A glutamine on an exposed helix sits in the middle of this binding site, flanked by hydrophobic patches and charged side chains. It belongs to a chemotaxis response regulator from Cyanophyceae, a protein with a CheY-like receiver domain and a methylesterase domain, though the sequence here may cover only one domain.

The target: MAPTKVLIVEDSPVAMEVLQRLFKSTPEVEIVGTARNGQEALAMIPRLNPTVICTDFHMEPIDGLELTKQVMANYPRPILVLSNSVKADDTKNVFALLQAGASDIYPKPLGGEYAEYEAIKQKILSKIKLLSGMSVKARPLN

The starting binder, a nanobody: QVQLQESGGGLVQAGGSLRLSCAASGSDSIAESMGWYRQAPGKQREFVAISVGNYIKYAGSVKGRFTISRDNAKNTVYLQMNSLEPEDTAVYYCNVIVDFDQYWGQGTQVTVSA

Folding the sequences together gives this model.
């Protein structure tokens, strides 16, 4: 089976390094590109043709919500949104992401104790595998 | 090697207009993204306007007054700045992404006097 082609969108150099290590730990995933914000991601997607997009939420100049809207309107793909605060008090943001068509939302594998960190990493890999098989519908916004 | 040439800056009175342009040369590829950022004295560089494919976004502070446009045949981006305010005073930087690499212009000064 061909590896899942993942585009990582993350503005934090530390978080980007962690995510690259996570995805390189398995032959089931191929990182086809990295982008530091939604602007770079939108520039890359038509040529990279990733299977799954794994994106941060808070970024400038184009954040994860705007990126999700544009992807789902023009190049519908499964999108995993990773956020430091997805379970905190961001109910409004979670709803907006789901309405825009994000496929899943999950915490970043940063900080905390080793066992919790490892469980989050394994869950992310499992989600990428599941998402790679999903068919997603376009969601026109304009 | 991609090279950016910016033009169109200068001194203008409040309420006036300027048109910035930035031509990208040294690549066979049309830029995936072209846009403008600015940096006022003592402030961080901030986003002004970007064009990525058919997608256009403006900073809230310039929406309705500034218009970004592109000529892909010339690999050139423009910024039409109308109803200029003193708070628009900054060095304006052209920003492009070509073949997934990001490039910045040298900057052009825009000064808006009261």
């Amino acid at each position: 089976m061909a590896p899942t082609k993942v585009l990582i969108v993350e503005d934090s150099p530390v978080a980007m390094e962690v995510l690259q290590r996570l995805f390189k730990s398995t032959p089931e995933v191929e990182i086809v590109g990295t982008a530091r914000n939604g602007q770079e991601a939108l520039a890359m997607i038509p040529r990279l043709n990733p299977t799954v997009i794994c994106t941060d939420f808070h970024m400038e100049p184009i954040d994860g919500l705007e990126l999700t809207k544009q992807v789902m309107a023009n190049y519908p793909r499964p999108i995993l949104v990773l956020s430091n605060s997805v379970k905190a008090d961001d109910t409004k943001n979670v709803f907006a992401l789901l309405q825009a068509g994000a496929s899943d939302i999950y915490p970043k594998p940063l900080g905390g104790e080793y066992a919790e960190y490892e469980a989050i990493k394994q869950k992310i890999l499992s989600k990428i595998k599941l998402l790679s098989g999903m068919s997603v519908k376009a969601r026109p916004l304009n | 090697q991609v090279q950016l040439q910016e033009s169109g800056g200068g001194l203008v009175q409040a309420g006036g207009s300027l048109r910035l342009s930035c031509a990208a040369s040294g690549s066979d590829s049309i830029a995936e993204s072209m846009g403008w950022y600015r940096q006022a004295p003592g402030k961080q560089r901030e986003f002004v306007a970007i064009s990525v494919g058919n997608y256009i976004k403006y900073a809230g502070s310039v929406k309705g007054r500034f218009t970004i446009s592109r000529d892909n045949a010339k690999n050139t981006v423009y910024l039409q700045m109308n109803s200029l305010e003193p708070e628009d005073t900054a060095v304006y930087y052209c920003n492009v992404i070509v073949d997934f690499d990001q490039y910045w212009g040298q900057g052009t000064q825009v000064t808006v006097s009261a």

All structures and effects here come from computational prediction, not measurement. Numbering runs sequentially along each chain, without an antibody scheme. Mutations are always in the nanobody, and the residues they touch are the target's. Each mutant is built from and compared with the reference, the best design so far, initially the starting nanobody.

What does Ser33Val do? This CDR1 serine hydrogen bonds to the target's central glutamine, Gln39.

Prediction: The mutation is very damaging, and the nanobody has no reliable placement on the target. Valine lacks the hydroxyl and adds a branch, so a lost hydrogen bond or crowding could be responsible.

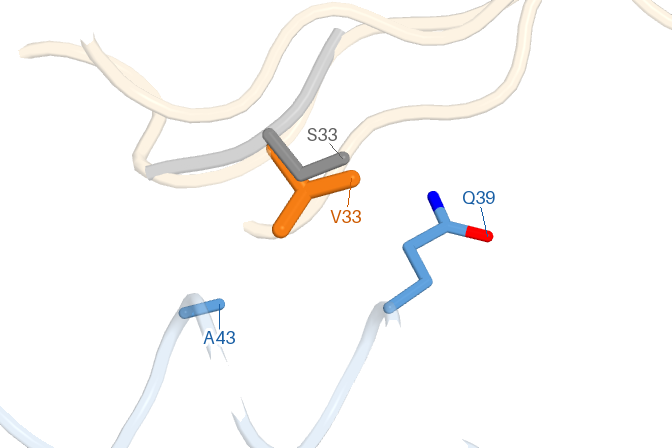
Ser33Val overlaid on the reference pose near Gln39 and Ala43, with the old side chain gray, the new one orange and target residues blue. Dashes in these pictures mark polar contacts in a single prediction; the text goes by what most predictions agree on, which may be fewer bonds.

How about Ile50Ala, Tyr55Phe, Ile97Val and Asp99Ile together? In CDR2, Ile50 lies against Gln39, Pro61 and Ile62, while Tyr55 touches Leu42, Ile62 and Gln70 and hydrogen bonds to Glu66. In CDR3, Ile97 covers Gln39, Glu40 and Ala43, and Asp99 forms a salt bridge with Arg47.

Prediction: Binding is modelled as far weaker, with no trustworthy pose. Trimming hydrophobic bulk while removing polar partners may be too much at once.

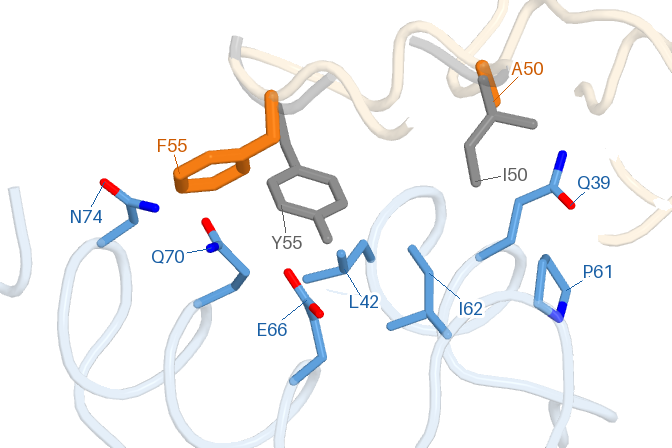
Tyr55Phe and Ile50Ala overlaid on the reference pose near Gln39, Pro61, Ile62 and Glu66.

What follows from Glu32Thr, Ser33Lys, Val52Glu and Tyr55Phe? Glu32, in CDR1, touches Ala43 and pairs with Arg47, while CDR2's Val52 rests on Leu42 and Ala43. Ser33 and Tyr55 bond to Gln39 and Glu66, respectively.

Prediction: The set severely impairs predicted binding and leaves the pose uncertain. A charge against hydrophobic Leu42 is one plausible cause among several.

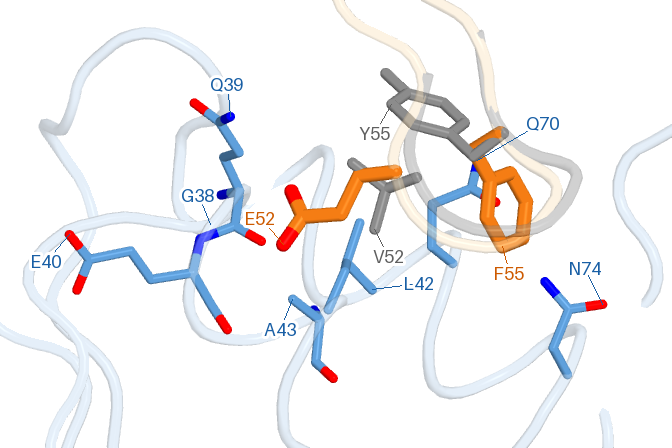
Tyr55Phe and Val52Glu overlaid on the reference pose near Leu42, Ala43 and Gln70.

What about Tyr55Gln with Phe100Tyr? Tyr55 reaches Glu66 and its neighbors, and CDR3's Phe100 sits on Met44, Arg47 and Leu48.

Prediction: This pair is highly damaging, and no convincing complex emerges. A hydroxyl may suit the greasy Met44 and Leu48 patch poorly, though its effect is not isolated.

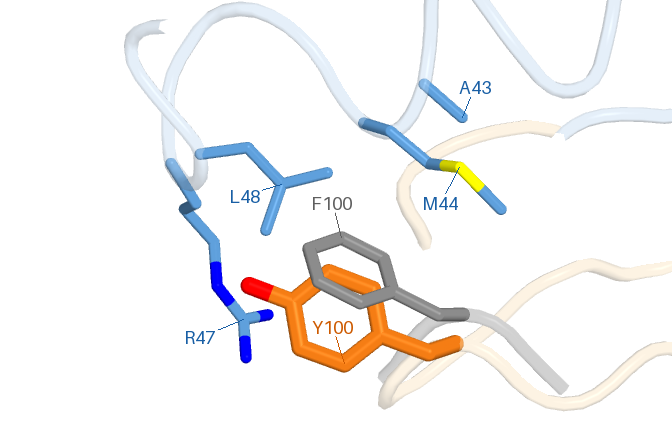
Phe100Tyr overlaid on the reference pose near Met44, Arg47 and Leu48.

How do Glu32Asp and Tyr55Arg fare? The original residues pair with Arg47 and Glu66, respectively.

Prediction: Expected binding is much weaker, without a dependable pose. Both replacements complement those target charges on paper, but opposite charges also need a workable geometry.

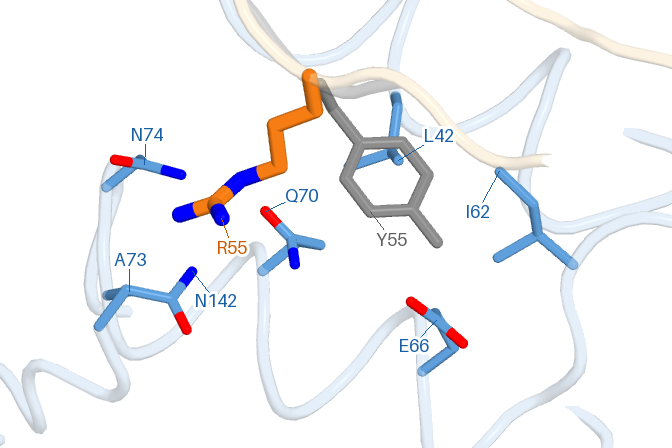
Tyr55Arg overlaid on the reference pose near Ile62, Glu66 and Gln70.

What happens with Glu32Ser and Val52Gly? Both original side chains touch Ala43, with Glu32 also reaching Arg47 and Val52 reaching Leu42.

Prediction: Modelled binding falls sharply and the placement becomes unreliable. The smaller residues probably leave the helix poorly covered, and glycine may loosen CDR2.

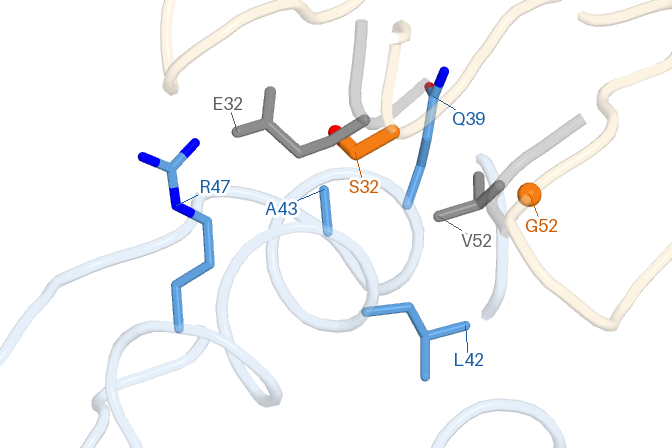
Glu32Ser and Val52Gly near Leu42, Ala43 and Arg47.

What is the effect of Ser33Pro with Asp99Asn? Ser33 bonds to Gln39, and Asp99 offsets the charge of Arg47.

Prediction: The mutant is badly impaired, with no credible pose. Proline removes the hydroxyl and constrains the backbone, while asparagine removes a charge. This mutant cannot separate those effects.

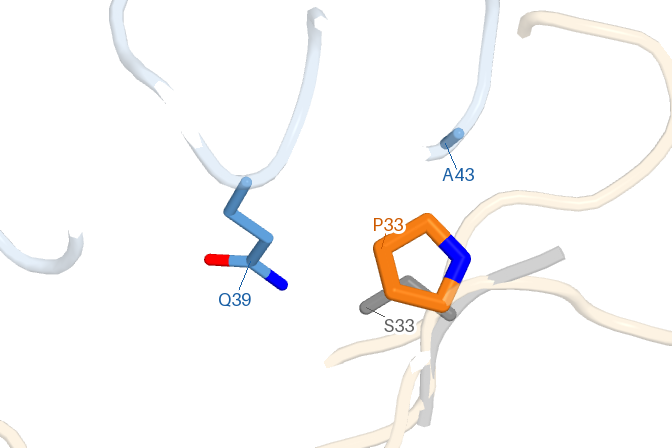
Ser33Pro overlaid on the reference pose near Gln39 and Ala43.

And Ser33Gln with Asn95Asp? Both Ser33 and CDR3's Asn95 hydrogen bond to Gln39.

Prediction: Computed binding is far weaker, and the pose is again uncertain. The replacements are polar, but glutamine may be too long, and aspartate cannot donate a hydrogen bond as asparagine does.

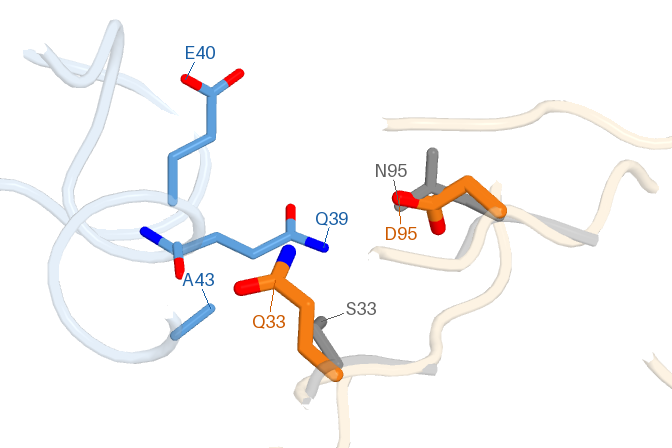
Ser33Gln and Asn95Asp overlaid on the reference pose near Gln39 and Glu40.

What does Tyr55Ala do alone? It removes the ring that touches Leu42, Ile62 and Gln70, along with the hydroxyl bonded to Glu66.

Prediction: The mutation is advantageous, and this mutant becomes the reference. Ala55 touches only Gln70, while the nanobody's Lys57 now meets Ile62. The contacts do not readily explain the gain, but the tyrosine appears dispensable.

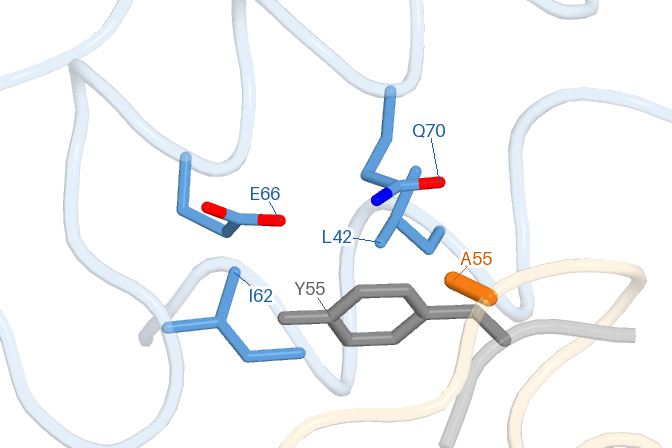
Tyr55Ala near Leu42, Ile62, Glu66 and Gln70.

How does this reference respond to Glu32Asp and Val52Ile? Here Glu32 touches only Ala43, and Val52 sits on Leu42 and Ala43.

Prediction: The pair is severely damaging and yields no reliable pose. Each mutation changes the side chain by just one carbon, and the contacts offer no clear explanation.

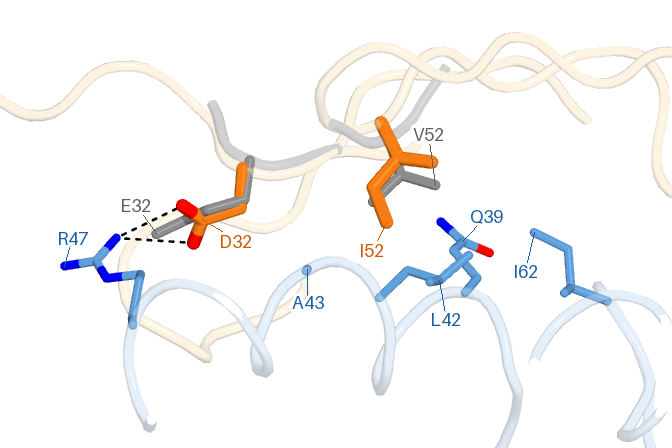
Val52Ile and Glu32Asp near Leu42, Ala43 and Arg47.

What comes of Ile50Ser with Ile97His? Ile50 now touches Gln39 and Pro61, and Ile97 spans Gln39, Glu40 and Ala43.

Prediction: Expected binding drops steeply, with no settled placement. Both mutations put polar groups where hydrophobic side chains flank Gln39, which probably spoils the packing.

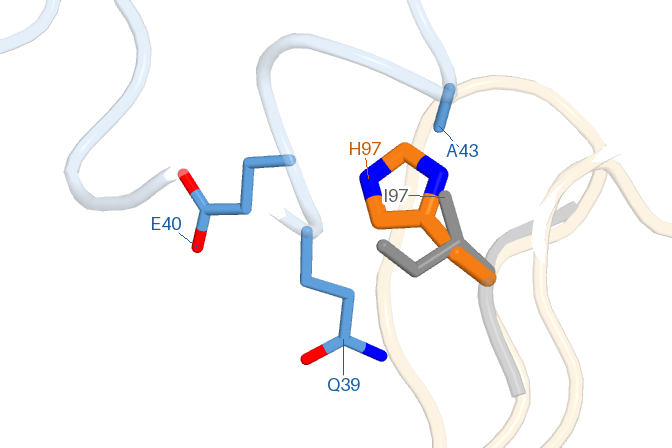
Ile97His overlaid on the reference pose near Gln39, Glu40 and Ala43.

What about Ile50Tyr, Asp99Phe, Phe100Ile and Gln102Arg? Ile50 meets Gln39 and Pro61, Asp99 pairs with Arg47, Phe100 covers the Met44 patch, and CDR3's Gln102 hydrogen bonds to Glu40.

Prediction: The combination greatly impairs modelled binding, leaving the complex ill defined. A bulky ring beside Gln39 might not fit, but no single mutation can be blamed.

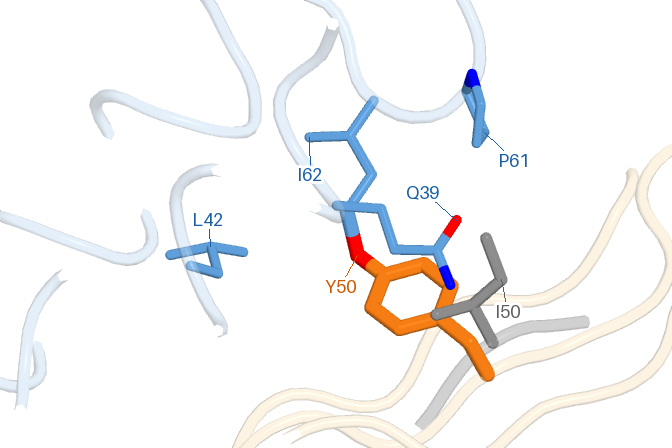
Ile50Tyr near Gln39, Pro61 and Ile62.

How do Glu32Asp, Val52Ile, Ala55Tyr and Phe100Val behave together? Glu32 touches Ala43, Val52 touches Leu42 and Ala43, Ala55 touches Gln70, and Phe100 touches Met44, Arg47 and Leu48.

Prediction: Computed binding is stronger, making this the new reference. Asp32 forms a salt bridge with Arg47, Ile52 meets Gln39 and Leu42, and Tyr55 regains Ile62 and its bond to Glu66. Val100 keeps the phenylalanine's partners, though the nanobody's Ile97 loses touch with Gln39. Glu32Asp and Val52Ile were very damaging as a pair, so their effect seems to depend on the residues at 55, 100 or both.

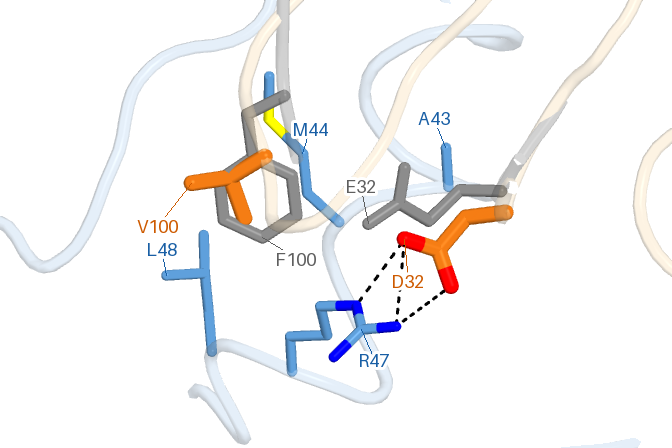
Phe100Val and Glu32Asp near Ala43, Met44, Arg47 and Leu48.

What do Asp101Arg and Gln102Thr do in CDR3? Asp101 has no persistent target contact, while Gln102 bonds to Glu40.

Prediction: The pair improves predicted binding and is carried into the reference. Thr102 keeps the bond to Glu40, Arg101 makes no lasting contact, and Ile97 returns to Gln39. The loop may sit better, or the added positive charge may suit nearby Glu40, but neither mutation can be credited alone.

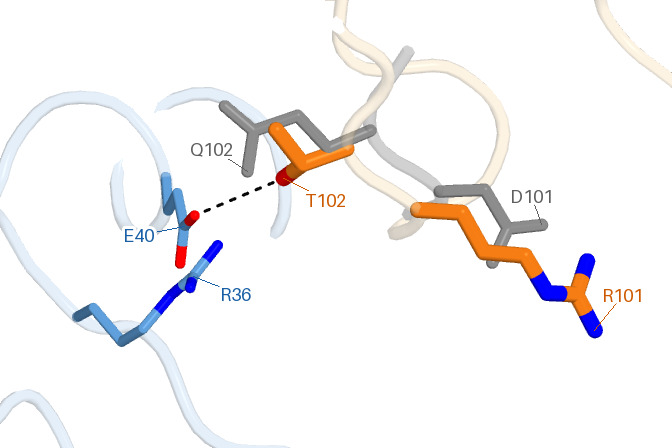
Gln102Thr and Asp101Arg near Arg36 and Glu40.

What happens with Ile52Val? The isoleucine lies against Gln39 and Leu42.

Prediction: The reversion is tolerated, with essentially no change, so the reference stays. Valine touches Leu42 and Ala43, suggesting that either branched hydrophobic residue can serve here.

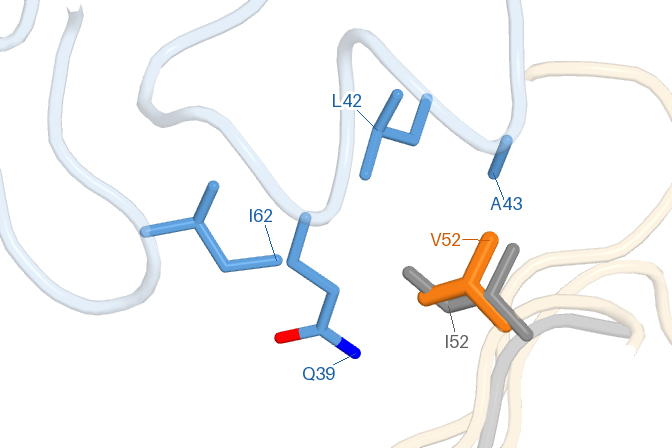
Ile52Val near Gln39, Leu42 and Ala43.

And Val100Phe? The valine contacts Met44, Arg47 and Leu48.

Prediction: Modelled binding is about the same, and the reference keeps valine. The ring meets the same residues, so this patch seems to accept hydrophobic side chains of quite different sizes.

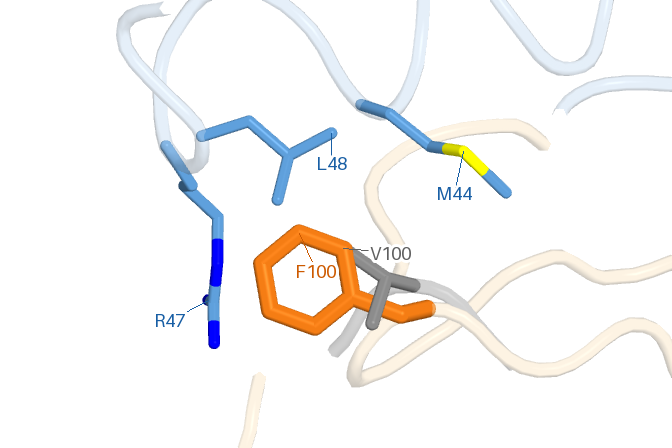
Val100Phe near Met44, Arg47 and Leu48.

How about Ile50Asn with Val100Leu? Ile50 rests on Gln39 and Pro61, and Val100 on Met44, Arg47 and Leu48.

Prediction: Together they are very damaging. Asn50 keeps Gln39 but loses Pro61, and the nanobody's Thr102 loses its bond to Glu40. Leu100 retains its partners, so the polar residue at 50 is the likelier cause.

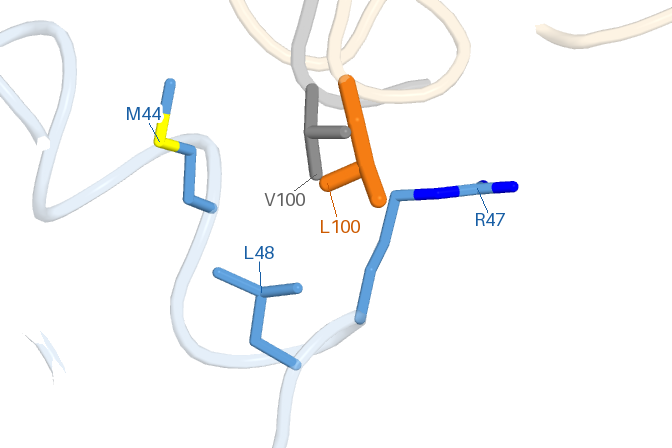
Val100Leu near Met44, Arg47 and Leu48.

What does Asp99Ser do? The aspartate forms a salt bridge with Arg47.

Prediction: The mutation is neutral, and the reference is unchanged. Serine only grazes Arg47, so this salt bridge appears to add little, perhaps because the nanobody's Asp32 also pairs with that arginine.

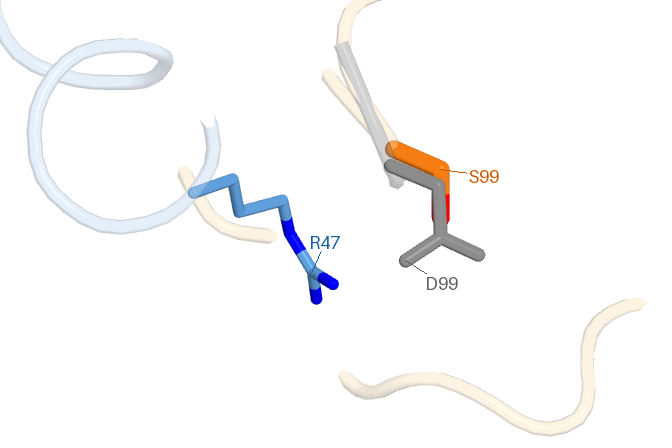
Asp99Ser near Arg47.

The best design overall carries Glu32Asp, Val52Ile, Phe100Val, Asp101Arg and Gln102Thr, with Tyr55 restored. Its predicted binding is far stronger than the starting nanobody's, and its interface is modelled with confidence.

Its sequence: QVQLQESGGGLVQAGGSLRLSCAASGSDSIADSMGWYRQAPGKQREFVAISIGNYIKYAGSVKGRFTISRDNAKNTVYLQMNSLEPEDTAVYYCNVIVDVRTYWGQGTQVTVSA

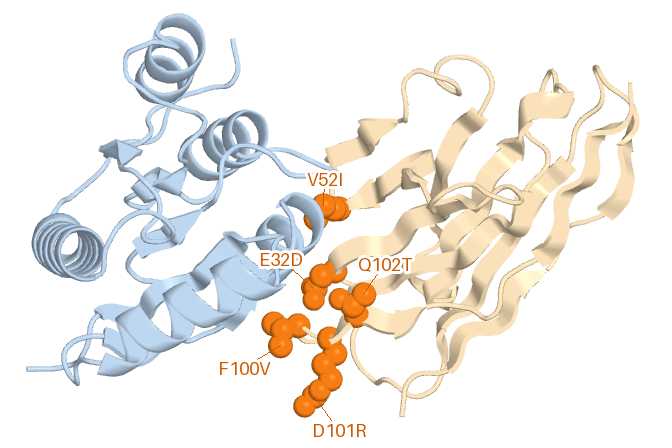
The final complex, with the target pale blue, the nanobody pale orange and side chains that differ from the start as orange spheres.

The predictions favor a binder that surrounds the target's Gln39 with hydrogen bonds from Ser33, Asn95 and framework Tyr37, flanked by hydrophobic Ile50 and Ile97. Ser33 has the most direct support, since valine alone is very damaging there. The isoleucines were only changed alongside other residues, but every such mutant fared poorly.

Around that core, the predictions favor valine or isoleucine at 52 against the target's Leu42, valine or phenylalanine at 100 against Met44 and Leu48, and a hydrogen bond donor such as threonine at 102 for Glu40. Aspartate at 32 pairs with the target's Arg47, and with it present, serine is tolerated at 99. Position 55 can hold tyrosine or alanine, depending on context. The changes to avoid are added bulk at 33 and polar replacements at the hydrophobic positions, and even conservative swaps need checking in combination.